# A minibinder for a strand and helix site on a bacterial decarboxylase

A phenylalanine projects from a helix of 2-amino-3-carboxymuconate-6-semialdehyde decarboxylase from Bacillaceae, beside a strand available for backbone pairing. This site is the target of an 80-residue minibinder. All structures and binding effects here are inferred by computation, not observed in experiments.

Target sequence: MERAVKDLRLRGIQIGSNVNGLNLDDISLYPFFEAAAEMNVPLFVHPWATLGRERLERFNTMYTVGMPSETALAAGSIIMSGMLEKLPNLKVCFAHGGGALPYILPRMDQGWEVWPDTRNIEKVPSYYAKKLYYDSLVYDPNNLRFMIEQFGARQIIAGSDYPFLLREKPVGKVIDNLNDISEEDAVLMLGQNALDFLEINELVKTN

Starting binder: SLILVFTDENGNVTLAVFAYKDDDGNPRVKLFFRDGGRVKSVDVAADQLEEALKKRSGFSDKKEKKLVLKLVKLFLKVLS

Folding the sequences together gives this model.
Amino acid sequence: MERAVKDLRLRGIQIGSNVNGLNLDDISLYPFFEAAAEMNVPLFVHPWATLGRERLERFNTMYTVGMPSETALAAGSIIMSGMLEKLPNLKVCFAHGGGALPYILPRMDQGWEVWPDTRNIEKVPSYYAKKLYYDSLVYDPNNLRFMIEQFGARQIIAGSDYPFLLREKPVGKVIDNLNDISEEDAVLMLGQNALDFLEINELVKTN
Amino acid sequence: SLILVFTDENGNVTLAVFAYKDDDGNPRVKLFFRDGGRVKSVDVAADQLEEALKKRSGFSDKKEKKLVLKLVKLFLKVLS
Repeated sequence: MERAVKDLRLRGIQIGSNVNGLNLDDISLYPFFEAAAEMNVPLFVHPWATLGRERLERFNTMYTVGMPSETALAAGSIIMSGMLEKLPNLKVCFAHGGGALPYILPRMDQGWEVWPDTRNIEKVPSYYAKKLYYDSLVYDPNNLRFMIEQFGARQIIAGSDYPFLLREKPVGKVIDNLNDISEEDAVLMLGQNALDFLEINELVKTN
Repeated sequence: SLILVFTDENGNVTLAVFAYKDDDGNPRVKLFFRDGGRVKSVDVAADQLEEALKKRSGFSDKKEKKLVLKLVKLFLKVLS
């Protein structure tokens, strides 16, 4: 009675911000990322099992403070480990606009400049951050404007945090409210960037 | 946990594979799929993933099927 779907294509992988408490740069996970890069399959990182959970129980701060902080740790781990140097074709998108990452990048850049132990990567952390993708779920147009300045509109994908009640309604609302970007950038962020990220080349050739 | 998302040739999501460890530490896989317009699921031991996929999917590329199985295996190895 079940029907097999023919011509299945793996289009995306969702993974948590850590696996069994290990940050994503842990050497035991490298073969996983290497395989995903080889297949050219994009990964979406969503915060999970946040650091400091026992201190986040009140006021739903797990969702508003913990998760963006955990996302920044996940992205920072990938950047600072040099994974993007070893796997330049790896495509990773981070939930919630990268969480706290856009705000803390200048601090990471300064650390890279002054601490020799961080020079394991050839370029400043912000350079690698511009190679990653970020969803648009940041709510405030000023935050989105800041992300566009930091990463470029092509690295921003319209999205919603659909298992959680904080999702943006309607999807892409903050993009629609940003009145000083070009129509081209808005179209990219509302749709085309997601298609490029998933490598869905075209939806229509007529008929 | 790990979620793999599959589409048909038109871009419609038709299968999701969820890899996790149960409360006893055993590696499991849960497949979500459409059957007659409804979303159904089946949960199996991780070592039964290939057989469960054969019943519910047809990969057009043997390489893609092997990579999917490899991704799940690598993830569950770290999770355990």

The binder's first strand pairs with target R9 to Q14, and its second helix covers target F32. Swaps always refer to the binder, and each round is compared with the running best.

## The paired strand and its flanks

Round 1 combines D35N, K55R and L79F. Only L79 has steady contacts, touching target V19 and hydrogen-bonding through its backbone to N20. The result is a predicted loss, with no reliable pose. Phenylalanine may crowd this edge, though the swaps cannot be separated.

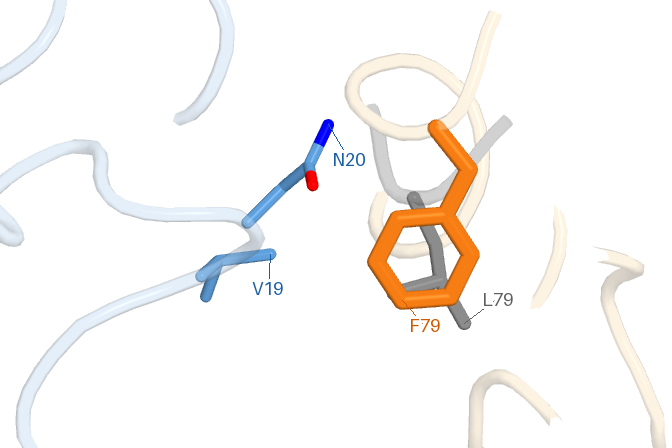
L79F beside target V19 and N20, with the old side chain in gray, the new in orange and target residues in blue. Each close-up shows one of several predicted models, with close polar atoms joined by dashes; the text counts only contacts that most of the models share.

Round 2 tries V5A, E9K and G58K. V5 pairs with target R11 and G12, E9 lies near the like-charged D7, and G58 bonds to the backbone of D7 and L8. Predicted binding is essentially unchanged, and the starting design stays. A5 preserves the pairing, while K58 bonds to target V5 and D7 and touches K6. Removing the charge repulsion brings no evident net benefit.

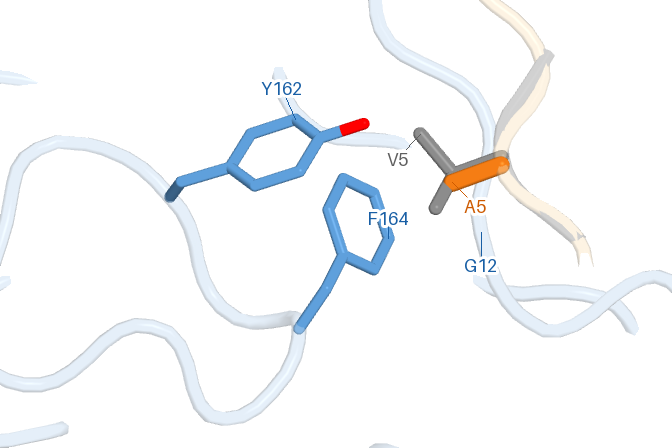
V5A near target G12, Y162 and F164.

Round 3 makes V5D, F6W and V78Y. Besides V5's pairing, F6 rests on target L8, R9 and L10, and V78 on V19, S28 and L29. A large predicted loss follows, leaving no dependable pose. A partly buried charge or either larger ring could be responsible.

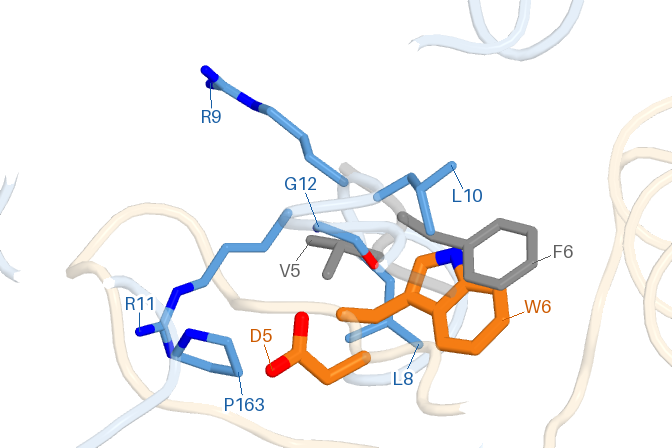
V5D and F6W with target L8 to G12 and P163.

Round 4 brings V5I at that same paired position, and S57Y where serine touches target L8. This is a predicted gain, and both swaps enter the running best. I5 keeps the backbone bonds and reaches target F164, while Y57 spans K6 and L8. Added nonpolar contact from either may explain it.

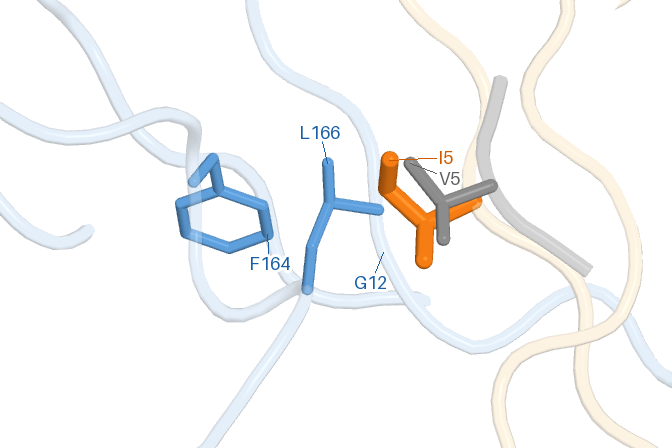
V5I near target G12, F164 and L166.

## The nonpolar face and the strand's end

Round 5 introduces I3V, L71R and F75V. I3 pairs with target Q14, L71 lies on F32, A35 and A36, and F75 covers I15, V19 and F32. The predicted loss is large, and no convincing pose emerges. Arginine plausibly buries a charge, while the valines supply less nonpolar surface.

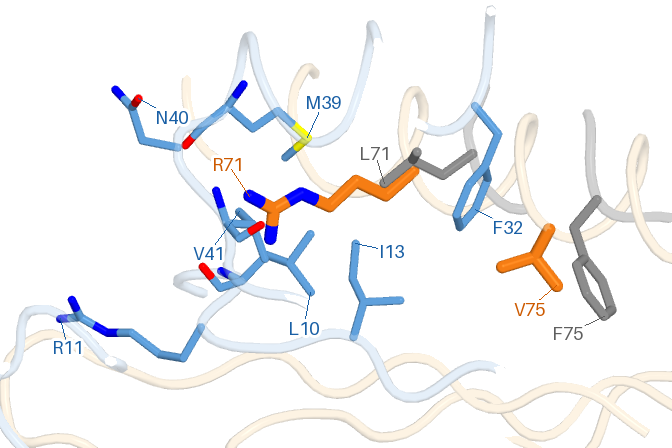
L71R and F75V, laid onto the earlier pose, near target L10, I13, F32 and M39.

Round 6 pairs L4Q, at a leucine contacting target L10 and I13, with F75Y, at the ring over I15, V19 and F32. These give a large predicted loss, with the binder's placement uncertain. Both put polar groups into a greasy region, where shedding water is probably costly.

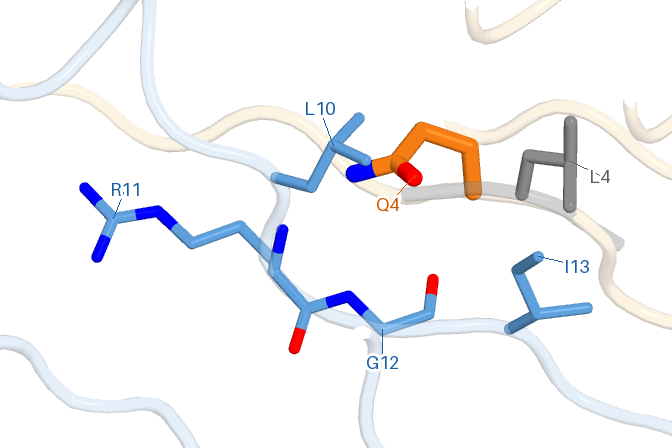
L4Q beside target L10 to I13.

Round 7 tests T7V, T14Q and E64D. T7 pairs with target R9 and hydrogen-bonds to R11, T14 grazes L8, and E64 touches M39 and bonds to L10's backbone. A predicted gain carries all three forward. V7 keeps the pairing and leans on both arginines, Q14 bonds to target K6 and contacts L8, and D64 retains M39. Valine's preference for strands and glutamine's longer reach may both contribute.

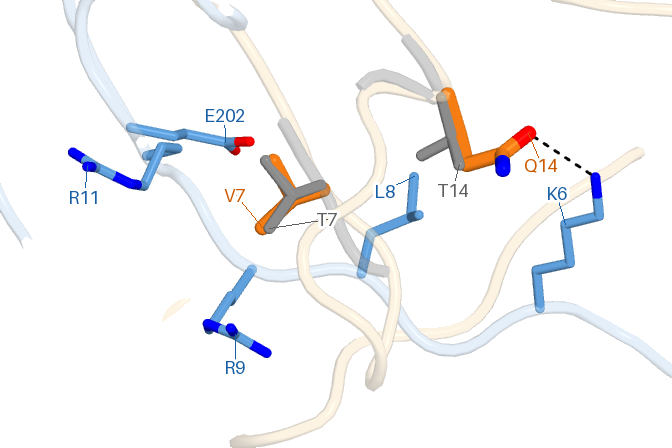
T7V and T14Q near target K6, L8, R9 and R11, with the old binder laid onto the new pose.

## The target's N-terminal loop and neighboring surfaces

Round 8 makes R56I, Y57A and L67I. R56 brushes target V5 and K6, Y57 contacts K6 and L8, and L67 meets E38 and M39. The trio yields a predicted gain and joins the running best. I56 forms backbone bonds with target A4 and V5, A57 makes only glancing contact, and I67 nestles among L10, M39 and V41. Added pairing and a better nonpolar fit may outweigh the tyrosine's removal.

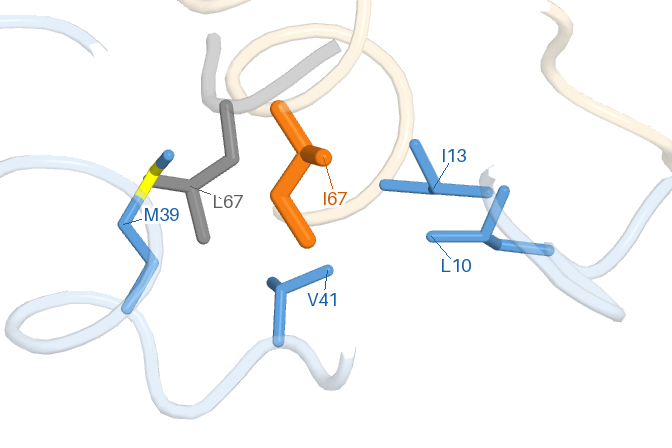
L67I among target L10, I13, M39 and V41, with the old binder laid onto the new pose.

Round 9 tries L2M and D35H. L2 touches target I15 and F32, and D35 touches A4. The prediction scarcely moves, so neither is kept. M2 also reaches target I13, but H35 has no steady partner. Methionine appears to be an adequate nonpolar substitute.

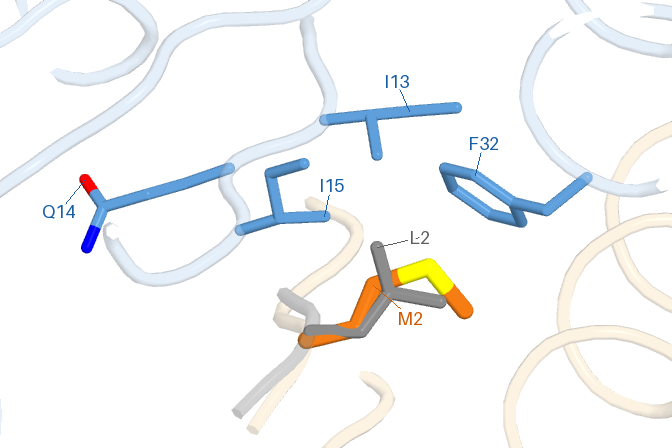
L2M near target I13, Q14, I15 and F32.

Round 10 combines S1G, A57L and D64E. S1 pairs with target G16, A57 skims R3, V5 and L8, and D64 touches L10 and bonds to its backbone. The outcome is a large predicted loss. The pose shifts, G1 keeps its pairing, L57 meets target L8, and E64 loses steady contact. Glutamate reached L10 in earlier designs, so any penalty from it probably depends on its surroundings.

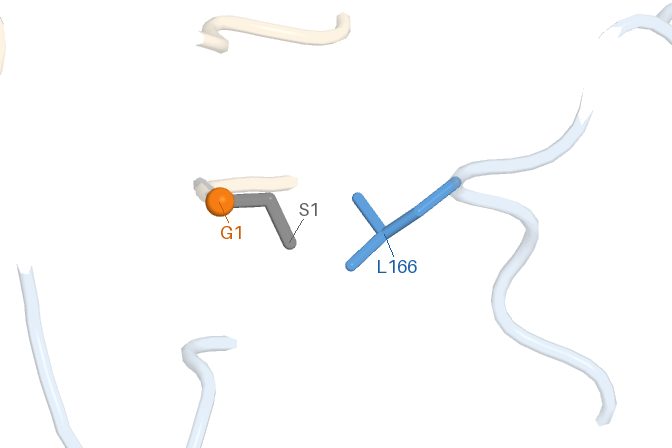
S1G with target L166, the old binder laid onto the new pose.

Round 11 makes I56R, K63R and S80Q. I56 pairs with target A4 and V5, while K63 and S80 just graze M39 and N20, respectively. Neither a gain nor a loss is predicted, and the swaps are dropped. R56 forms a salt bridge to target E2 and still pairs with V5, whereas R63 and Q80 lack steady contacts. Lost contacts with target A4 may offset the added charge attraction.

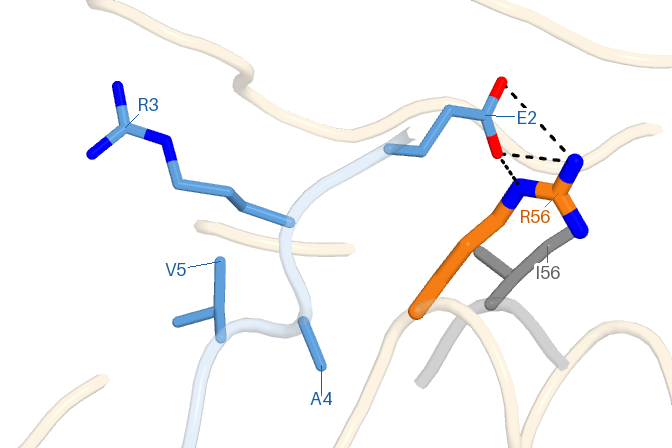
I56R beside target E2, R3, A4 and V5.

## Side chains along the paired strand

Round 12 tests I3Y, I5A and K55I. I3 pairs with and touches target Q14, I5 pairs with R11 and G12 and leans on R11, and K55 skims M1 to A4. Together they produce a large predicted loss. I55 touches target M1 and the strand bonds survive, but side-chain packing against Q14 and R11 disappears. Pairing alone seems insufficient, although alanine at position 5 was tolerated in round 2's different setting.

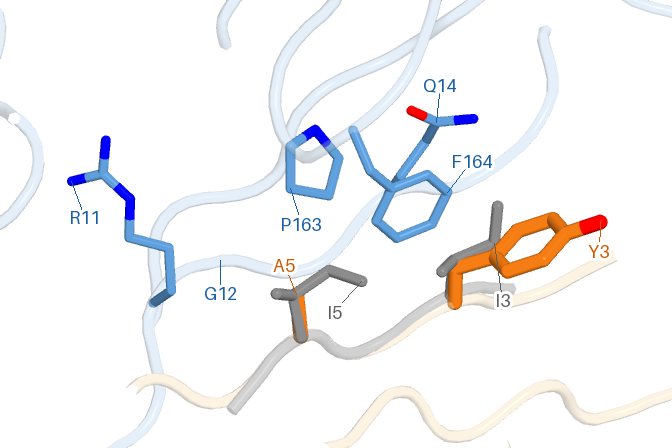
I5A and I3Y near target R11, G12, Q14 and F164.

Round 13 introduces F6S, Q14N and A57E. F6 covers target L8 to L10, Q14 touches V5 and L8, and A57 lies lightly against the same loop. Again the predicted loss is large. In a shifted pose, S6 and E57 only brush the target and N14 loses steady contact. New salt bridges to target R9 apparently cannot replace the missing packing.

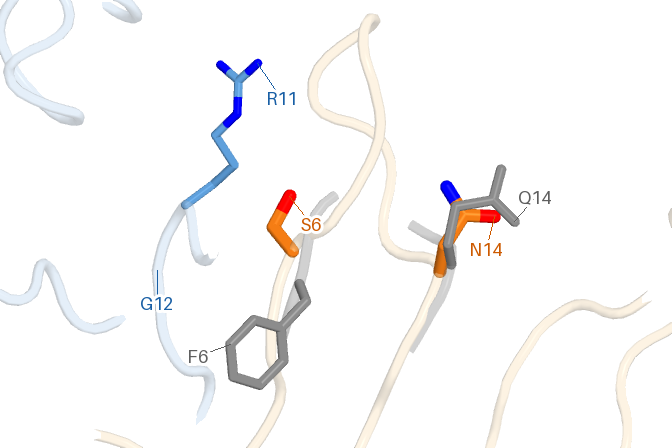
F6S and Q14N with target R11 and G12, the old binder laid onto the new pose.

Round 14 tries L4F, D8Y and A57Q. L4 sits on target L10 and I13, D8 grazes D7 and L8, and A57 skims R3, V5 and L8. A large loss is predicted. F4 keeps leucine's partners, Y8 presses on target D7 and L8, and Q57 brushes E2 and R3. The binder moves and sheds contacts elsewhere, perhaps to accommodate the rings.

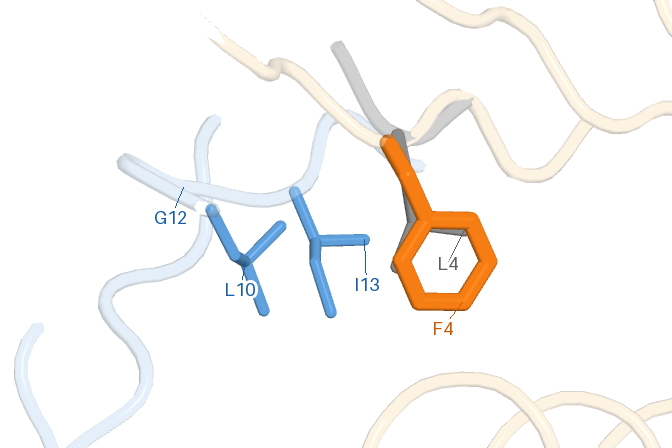
L4F against target L10, G12 and I13.

## The second helix and the loop before it

Round 15 makes L15I, K55L and V78I. L15 touches target L8, K55 skims the N-terminus, and V78 contacts V19, S28 and L29, with a backbone bond to N20. The set brings a large predicted loss. I15 retains target L8, L55 has no steady contact, and I78 keeps only L29. This spot may be too tight for anything larger than valine.

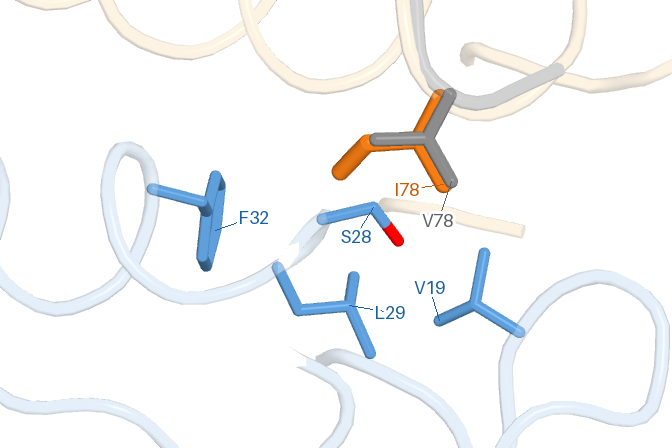
V78I near target V19, S28, L29 and F32, with the old binder laid onto the new pose.

Round 16 pairs R34F with G58Q. R34 brushes target A4 and V5, and G58 bonds to the backbone of V5, D7 and L8. Predicted binding suffers a large loss. F34 remains marginal and Q58 keeps those bonds while touching target K6, though binder D64 lets go of L10. Lysine at position 58 was tolerated earlier, and the contacts offer no clear explanation.

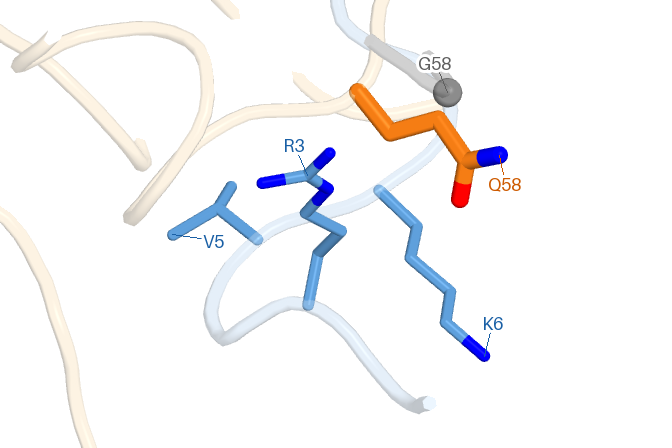
G58Q near target R3, V5 and K6.

Round 17 combines L71D, L74I and S80Y. L71 contacts target F32, A35, A36 and M39, L74 rests on P31 and F32, and S80 grazes N20. This, too, is a large predicted loss. The pose shifts, D71 meets target L10, I74 only brushes A35, and Y80 has no steady partner. As with arginine earlier, a charge at position 71 probably suits this nonpolar face poorly.

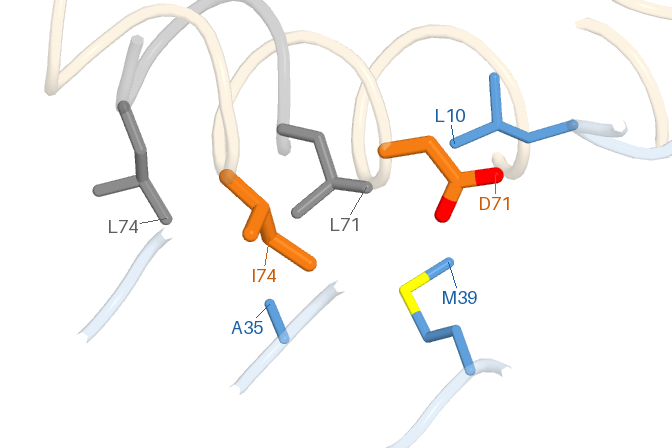
L71D and L74I near target L10, A35 and M39, with the old binder laid onto the new pose.

## What the target wants

The overall best comes from round 8 and carries V5I, T7V, T14Q, R56I, Y57A, E64D and L67I. It has a confidently modelled interface and a large predicted gain over the start.

Final binder: SLILIFVDENGNVQLAVFAYKDDDGNPRVKLFFRDGGRVKSVDVAADQLEEALKKIAGFSDKKDKKIVLKLVKLFLKVLS

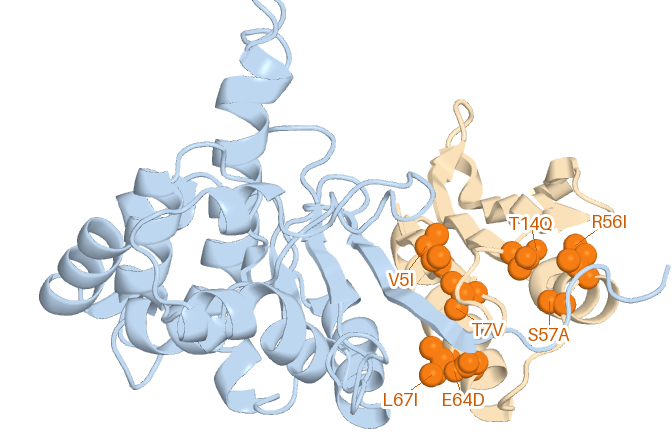
The final complex, with the target pale blue, the binder pale orange and side chains that differ from the start as orange spheres.

The predictions favor a binder strand paired along target R9 to G16, with β-branched residues at positions 3, 5 and 7. Binder L4 and F6 supply nonpolar cover for target L8, L10 and I13. Around target F32, the favored arrangement is leucine or methionine at binder position 2, leucines at 71 and 74, phenylalanine at 75 and a compact valine at 78, with I67 reaching target L10, M39 and V41. The target's N-terminal loop is held by backbone bonds from binder positions 56, 58 and 60 and by the reach of binder Q14.

Because swaps come in groups, individual preferences remain inferences. The predictions argue against charged or polar groups in the nonpolar core, extra bulk at binder positions 4 and 78, and trading close packing for peripheral salt bridges.